The target is a glycerophosphoryl diester phosphodiesterase from Rhodospirillales: MAPPPFVIGHRGACGQAPENTLGSIRKAATLGLRWVEFDAMLSADDTIILFHDDKLDRITGTKGLTAETSFEALRLLDAGGRFSSRYAGEQIPSLMQAFALLDNLGLGAVVEIKPSQGRGSETGARVAAAVRDHWPATLPQPIISSFNEDGLAQARDLAPHIPRALNLYKNLDGWLDKLNEFDCLALHCKENLVDQAAVETVLRAGYAMRCFTVNDPVRASELKSWGVASVFTDFPDRLDGLL

The starting design is a 72-residue minibinder: VLNDPNLSPDEREFKGEEYYRDFAHIHRARREDLDEAGATPEEKAADDQELAGQFVLFFTPEELQEMLRELN

A model of the two together, with the target as the first chain:
């Protein structure tokens, strides 16, 4: 089974197509990516959707809370037209729609548990169960990631055989203890927290390190030279020499 | 959203970086569409103001104009 590639498309290819949509996942594939990352949240009726924000307005222009809107209503919203006219009518997808597309395209994924405020355990449990039960068997094993420790605990308990990663963005304090607590195989962290010594320390402890969000090919090459396993990028075409 | 008094300074900084990237991605994509359509400078400026209006909950008018100057 091949490991995750060095370049992973952030929310699909979100610099070049609307984030967290099937169109963005298709764009990542046409740009030659083998893996994408996306965010998984719950709708009001507990459908797992690809979406990032608690509020609907940044992506759709519609007022409202994601967690208070049914999937039937979410599907009526335009998740692409604000990005550009080419994507007008792009819908917010369910996780199951994303899995079907990944299977058709042959893409692996990092599935991020992205809970609405206060819903960490519930979101983690539902995402972990969906990955455990419905991830396409023809694809490489996915990675479940999160900033939310309650969600990671649920993923550890409900899908113990699916690799997990902890996301950190402020600092690396307590990373080793947290990786052990949640039985993670990797640390995913904001790229500006990372120097060569940090990479060496994490690798020596037996964990992989991945960095977000890396759009500069010079920085991506530097991270790779230190042993960073992957970077998450908005612009896969800018990192073409590293695919 | 950046005006939310419940955000910590670190949360505000992190969300601000995400929103700026979103603004920049959208601006680039819209300009590519406008250039393909042969848009005039006036049409591009009008589109810039429409895009900025979509982000007034996230940035001040002064920040939005500076962001547009940097991207144009």
């Amino acid at each position: 089974m091949a490991p995750p590639p060095f370049v992973i498309g952030h929310r699909g290819a979100c610099g070049q197509a609307p984030e967290n949509t099937l169109g963005s996942i298709r764009k990542a594939a046409t740009l030659g990516l083998r893996w994408v990352e996306f965010d998984a949240m719950l709708s009001a009726d507990d459908t797992i959707i690809l979406f990032h924000d608690d509020k609907l307005d940044r992506i759709t222009g519609t007022k409202g809370l994601t967690a208070e809107t049914s999937f039937e209503a979410l599907r009526l919203l335009d998740a692409g037209g604000r990005f550009s006219s080419r994507y007008a009518g792009e819908q917010i997808p369910s996780l199951m729609q994303a899995f079907a597309l990944l299977d058709n395209l042959g893409l692996g994924a990092v599935v991020e548990i992205k809970p609405s405020q206060g819903r960490g355990s519930e979101t983690g449990a539902r995402v972990a169960a969906a990955v455990r039960d419905h991830w396409p068997a023809t694809l490489p094993q996915p990675i479940i990631s999160s900033f939310n420790e309650d969600g990671l605990a649920q993923a550890r308990d409900l899908a113990p055989h699916i690799p997990r990663a902890l996301n950190l963005y402020k600092n690396l304090d307590g990373w080793l203890d947290k990786l052990n607590e949640f039985d993670c195989l990797a640390l995913h962290c904001k790229e500006n927290l990372v120097d060569q010594a940090a990479v060496e320390t994490v690798l020596r402890a037996g964990y992989a390190m991945r960095c977000f969000t890396v759009n500069d090919p010079v920085r991506a090459s530097e991270l790779k030279s230190w042993g960073v396993a992957s970077v998450f990028t908005d612009f896969p075409d800018r990192l073409d020499g590293l695919l | 959203v950046l005006n939310d008094p419940n955000l910590s300074p670190d949360e505000r900084e992190f969300k601000g970086e995400e929103y700026y990237r979103d603004f920049a991605h959208i601006h680039r994509a819209r300009r590519e569409d406008l250039d393909e359509a042969g848009a005039t400078p006036e049409e591009k400026a009008a589109d810039d103001q429409e895009l900025a209006g979509q982000f007034v909950l996230f940035f001040t008018p002064e920040e939005l104009q500076e962001m547009l100057r940097e991207l144009n």

The site is built mostly from target loops. It offers an aromatic patch (F147, Y169, F212), a charged region (R11, E19, D53, R58, D234) and a loop running from R82 to R86. The binder's first helix supplies nearly all the starting contacts. None of these binders has been made or assayed, so structures and binding effects alike are predictions. Each design modifies the best one so far, called the reference.

The first design combines Y19→F, D33→K and F58→W, and is expected to reduce affinity sharply. In the reference, binder D33 forms a salt bridge with target R86 and hydrogen bonds with target S84 and S85. Lysine would face a like charge there, a plausible cause, but the variant cannot be placed reliably and the aromatic changes may contribute.

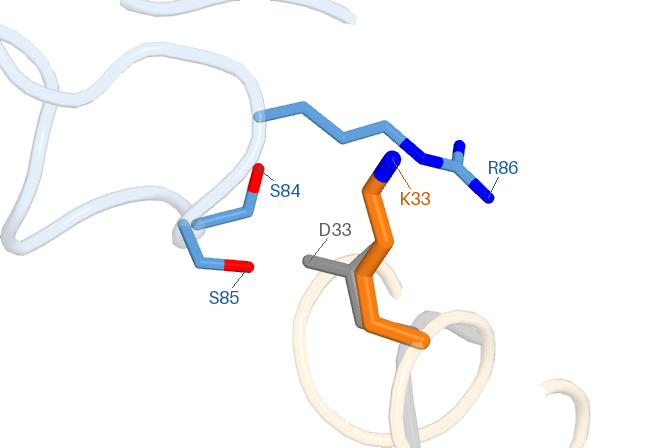
D33→K is overlaid on the reference pose, with the old side chain gray, the new one orange and target S84, S85 and R86 blue. Throughout, dashed lines are the polar contacts of just the one model drawn; the text follows the consensus of the predictions, so the two can differ.

Q54→A, in the second helix, is expected to leave affinity about the same, so the reference stays. Alanine gives up glutamine's hydrogen bond to target R82 but still rests against it, while binder F55 and F58 settle onto target R58, perhaps in compensation.

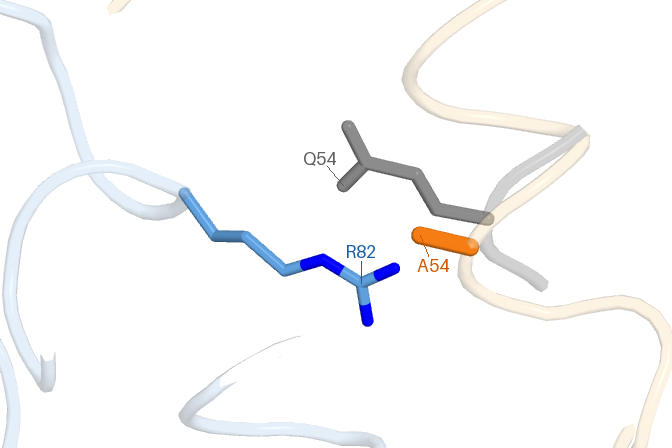
Q54→A is shown beside target R82.

I26→W, in the first helix, is expected to enhance affinity greatly. Isoleucine reaches only target F83, whereas tryptophan also lies against target R58, I59 and R82. The broad indole probably fills space that isoleucine leaves open, and its flat face suits arginine and aromatic neighbours. Elsewhere, binder Y19 gains a hydrogen bond to target D53 and binder D22 a salt bridge to target R11, though binder Q54 loses its hydrogen bond. This becomes the reference.

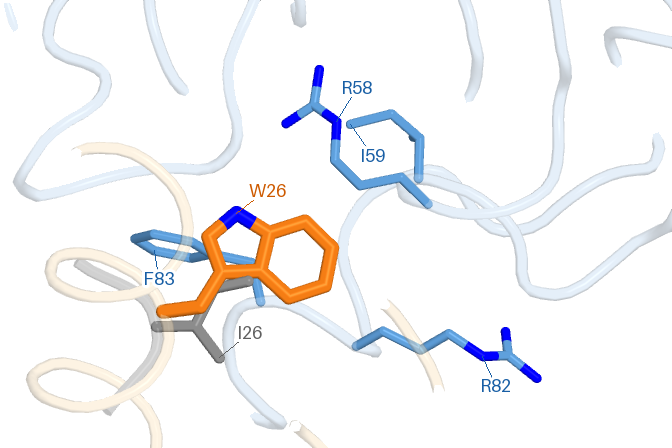
I26→W is shown among target R58, I59, R82 and F83.

With R21→Q, H25→N and Q54→F together, predicted affinity hardly moves, and none is kept. Binder position 21 loses its salt bridge to target D234, but N25 preserves histidine's hydrogen bond to that aspartate, and F54 stays against target R82. The salt bridge seems dispensable here, unless the other changes offset its loss.

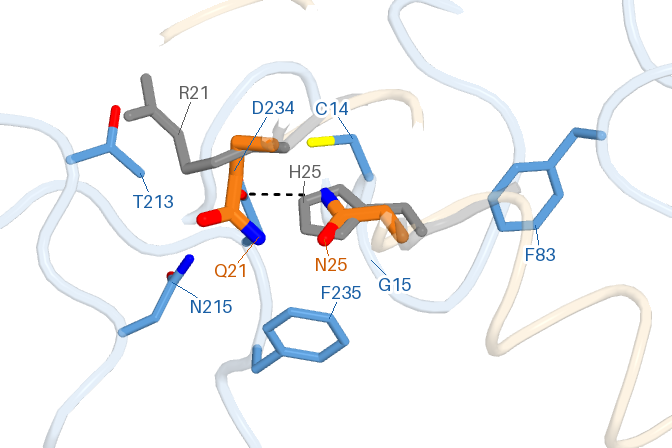
H25→N and R21→Q appear with target G15, T213, D234 and F235.

W26→A is expected to reduce affinity severely. A methyl group cannot span target R58, I59, R82 and F83 as the indole does, and no dependable binding mode remains. This single substitution argues that the tryptophan anchors the helix.

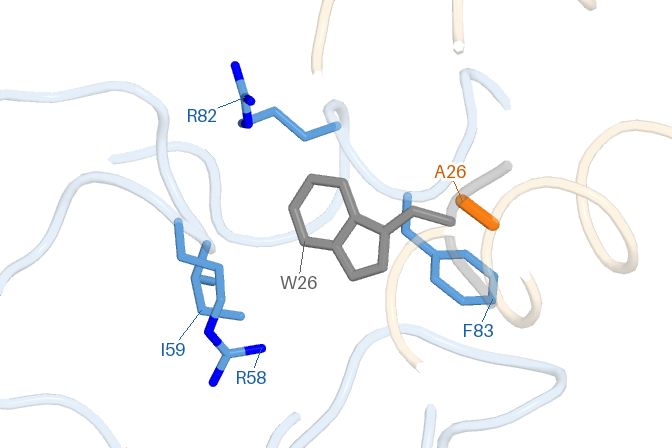
W26→A is shown with target R58, I59, R82 and F83.

Combining F14→E, D33→S and L57→G brings a large predicted reduction in affinity and an uncertain pose. In the reference, binder F14 nestles among target F147, Y169, K190 and F212, where a carboxylate would probably be costly to bury despite the lysine. Serine also forfeits the salt bridge to target R86, and glycine removes the side chain touching target D57, so the blame cannot be assigned.

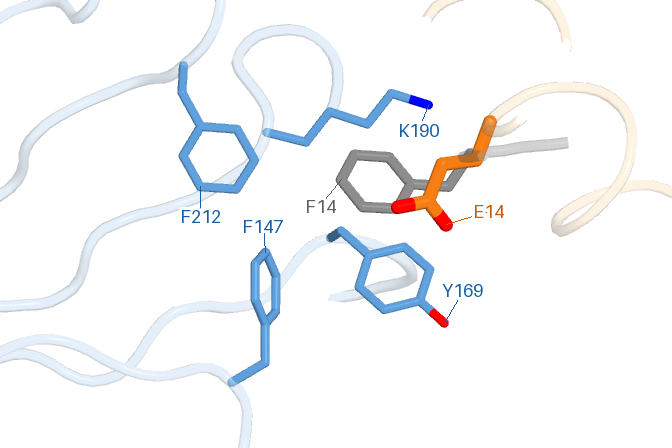
F14→E is shown among target F147, Y169, K190 and F212.

D10→S, Q54→N and F55→Y are together expected to reduce affinity steeply. Serine cannot keep binder D10's salt bridge to target K170, and the other substitutions alter side chains resting on target R82 and R58. Without a trustworthy model of the complex, which change matters is unclear.

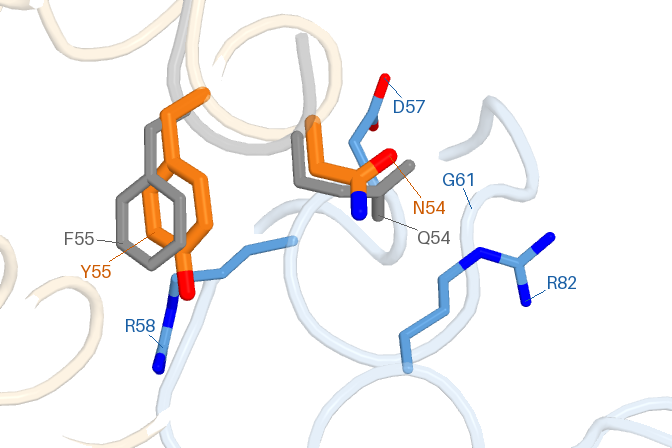
Q54→N and F55→Y are overlaid on the reference pose near target D57, R58 and R82.

A24→V, H25→N and Q54→A are expected to enhance affinity, and all three pass into the new reference. Binder position 24 has no steady target contact before or after. N25 keeps the hydrogen bond to target D234 and stays against target G15 and F235, while A54 only grazes target R58 and R82. The contacts do not explain the gain, and no one substitution can be credited.

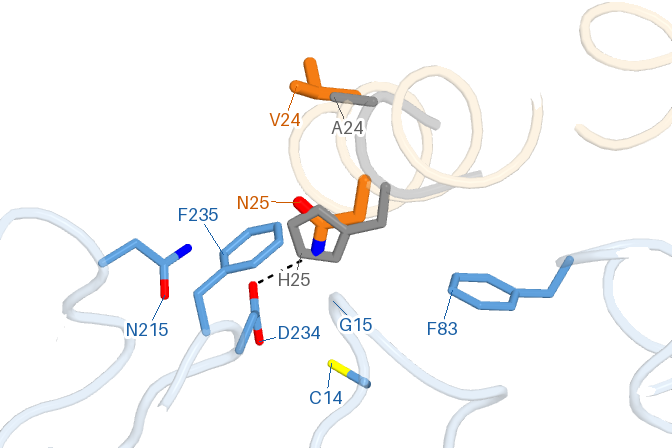
H25→N and A24→V appear with target C14, G15, D234 and F235.

For V1→M, R21→Q and W26→G, the expectation is much reduced affinity, with no convincing pose. Removing the indole from target R58, I59, R82 and F83 is the likeliest cause, given the alanine result, and glycine also favors helices poorly. Binder V1 has no lasting contact, and R21→Q is tolerated in an earlier combination.

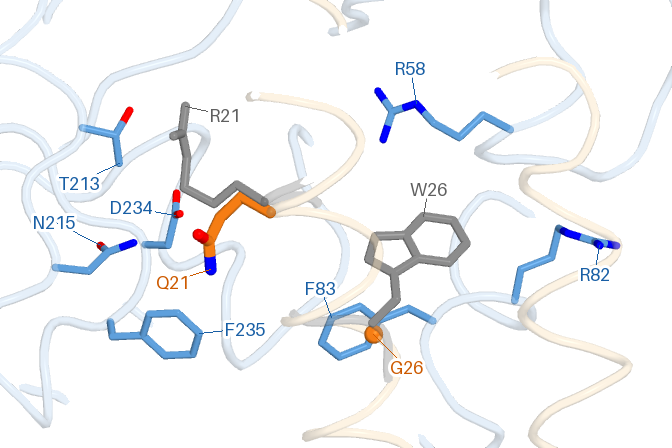
W26→G and R21→Q appear with target R58, R82, F83, T213 and D234.

F14→G alone is expected to reduce affinity greatly. The phenyl ring engages target F147, Y169, K190 and F212, whereas glycine merely brushes Y169. Binder E17 picks up a hydrogen bond to that tyrosine, apparently too little to make up for the vacated aromatic patch.

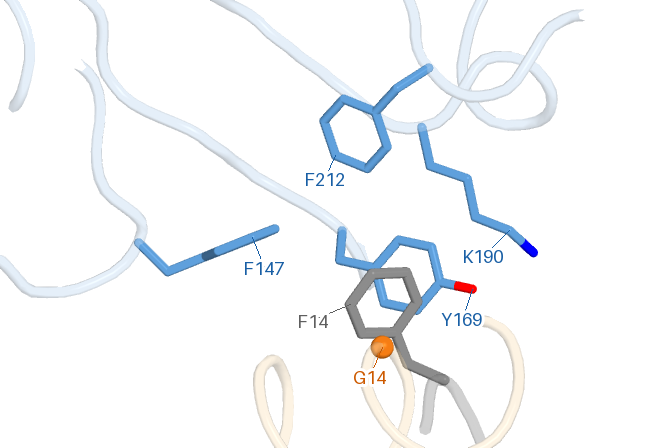
F14→G is shown with target F147, Y169, K190 and F212.

E18→Y, a turn further along the helix, strongly reduces predicted affinity. It trades a salt bridge with target R11 for packing and a hydrogen bond with target H52. This spot seems to need the charge pairing more than extra surface.

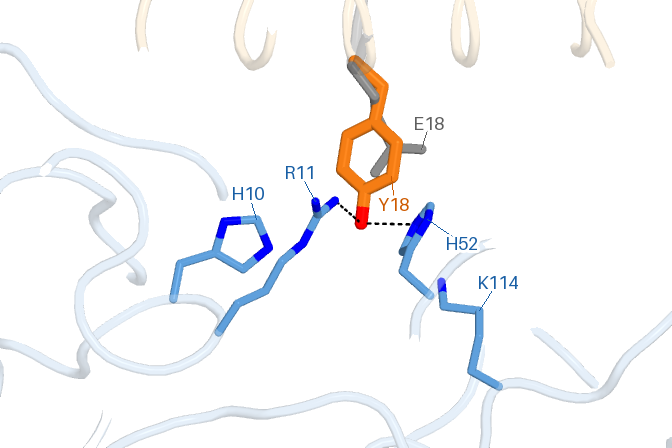
E18→Y is shown near target H10, R11, H52 and K114.

S8→L, E11→L and F58→D are expected to reduce affinity markedly, and the binder's placement becomes doubtful. In the reference, binder E11 leans on target Y169, with S8 just in reach of it, and binder F58 lies against target R58. Aspartate might pair with that arginine but sacrifices the ring's packing; the leucines could also be responsible.

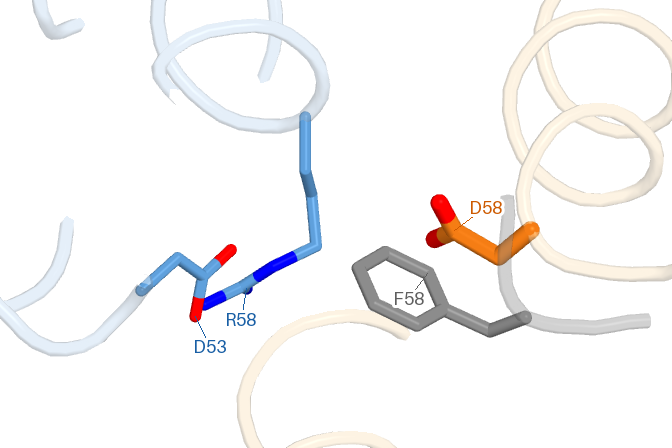
Binder F58→D is overlaid on the reference pose beside target D53 and R58.

With E18→G, A29→M and R30→M, expected affinity falls far below the reference and no clear pose emerges. Glycine cannot pair with target R11, and methionine may crowd target F83 where binder A29 fits. The other methionine lacks the donors with which binder R30 can hydrogen-bond to the backbone of target R82. Any of these could matter.

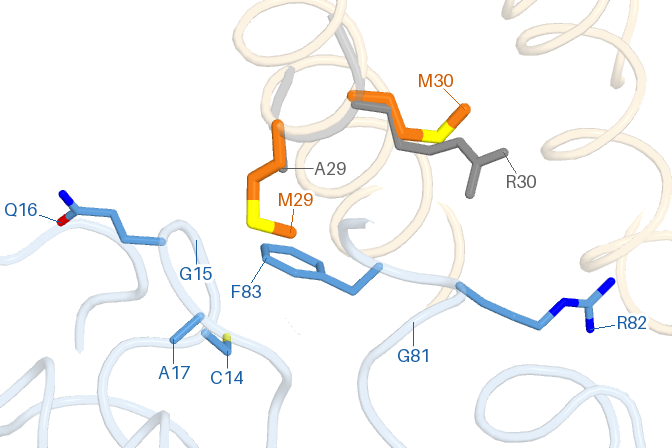
A29→M and R30→M are overlaid on the reference pose near target Q16, G81, R82 and F83.

F14→Q is expected to reduce affinity heavily. Glutamine still touches target Y169 but loses target F147, K190 and F212. Since glutamine is comfortable in a helix, the common problem at binder position 14 is probably the missing hydrophobic ring.

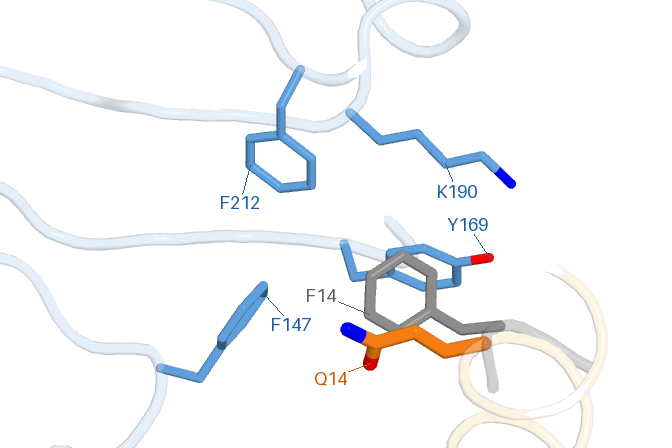
F14→Q is shown among target F147, Y169, K190 and F212.

R21→K, D22→E and F55→L give a large expected reduction in affinity and leave the pose unresolved. In the reference, binder R21 pairs with target D234, binder D22 bridges target R11 and R58, and binder F55 rests on the latter. Every charge is preserved, which suggests that reach or shape matters somewhere among these positions.

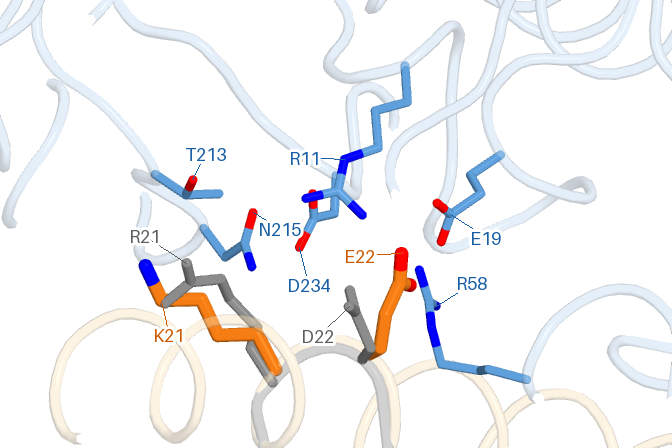
D22→E and R21→K are overlaid on the reference pose with target R11, E19, R58 and D234.

D22→Y, N25→R and R30→A are expected to reduce affinity drastically. Tyrosine cannot form the salt bridges to target R11 and R58, arginine may be too long beside target G15 and F235, and alanine cannot reach the backbone of target R82. With no reliable pose, these remain possibilities.

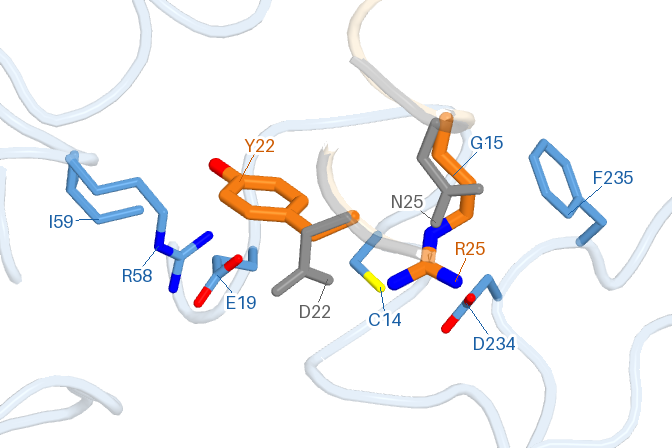
N25→R and D22→Y are overlaid on the reference pose with target G15, E19, R58, D234 and F235.

For N6→Q, Y19→W and R30→D, predicted affinity is far lower and the binding mode uncertain. Binder N6 scarcely meets target Q117, so suspicion falls on the others. Tryptophan lacks the hydroxyl available to binder Y19 for its hydrogen bond to target D53, and aspartate is a poor stand-in for arginine at the backbone of target R82.

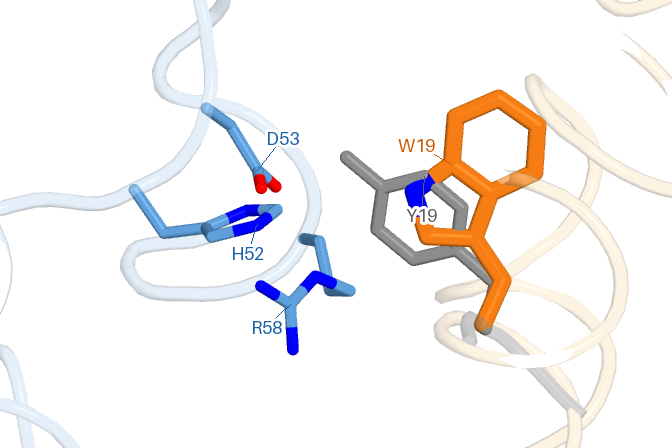
Y19→W is overlaid on the reference pose beside target H52, D53 and R58.

The best design overall carries A24→V, H25→N, I26→W and Q54→A. Its interface is confidently modelled, and its expected affinity is far above that of the start.

Its sequence is: VLNDPNLSPDEREFKGEEYYRDFVNWHRARREDLDEAGATPEEKAADDQELAGAFVLFFTPEELQEMLRELN

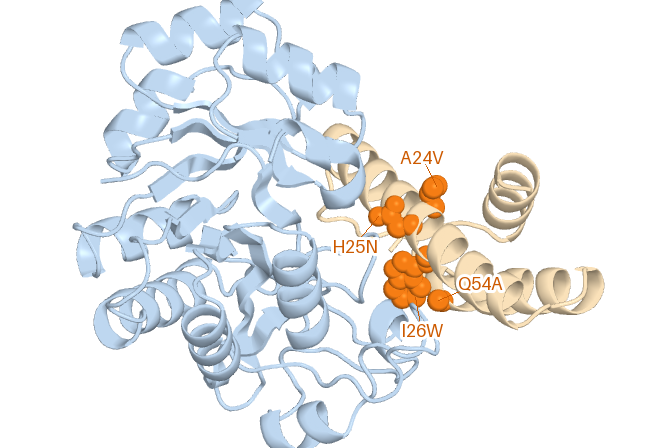
The final complex shows the target in pale blue and the binder in pale orange, with side chains that differ from the start as orange spheres.

The predictions favor a helix with two aromatic anchors: phenylalanine at binder position 14, against target F147, Y169, K190 and F212, and tryptophan at 26, against target R58, I59, R82 and F83. Between them, they favor glutamate at 18, paired with target R11. Single substitutions support all three.

The evidence elsewhere comes from contacts and combined changes, and is weaker. It favors keeping binder D10, D22 and D33 opposite target K170, R11/R58 and R86, respectively. It also supports hydrogen bonds from binder Y19, N25 and R30 to target D53, D234 and the R82 backbone, and the rings of binder F55 and F58 on target R58. Binder position 54 appears tolerant, and 25 accepts histidine or asparagine.

The predictions chiefly warn against shrinking either anchor, putting a polar side chain into the aromatic patch, or giving up the acidic side chains that face the target's arginines.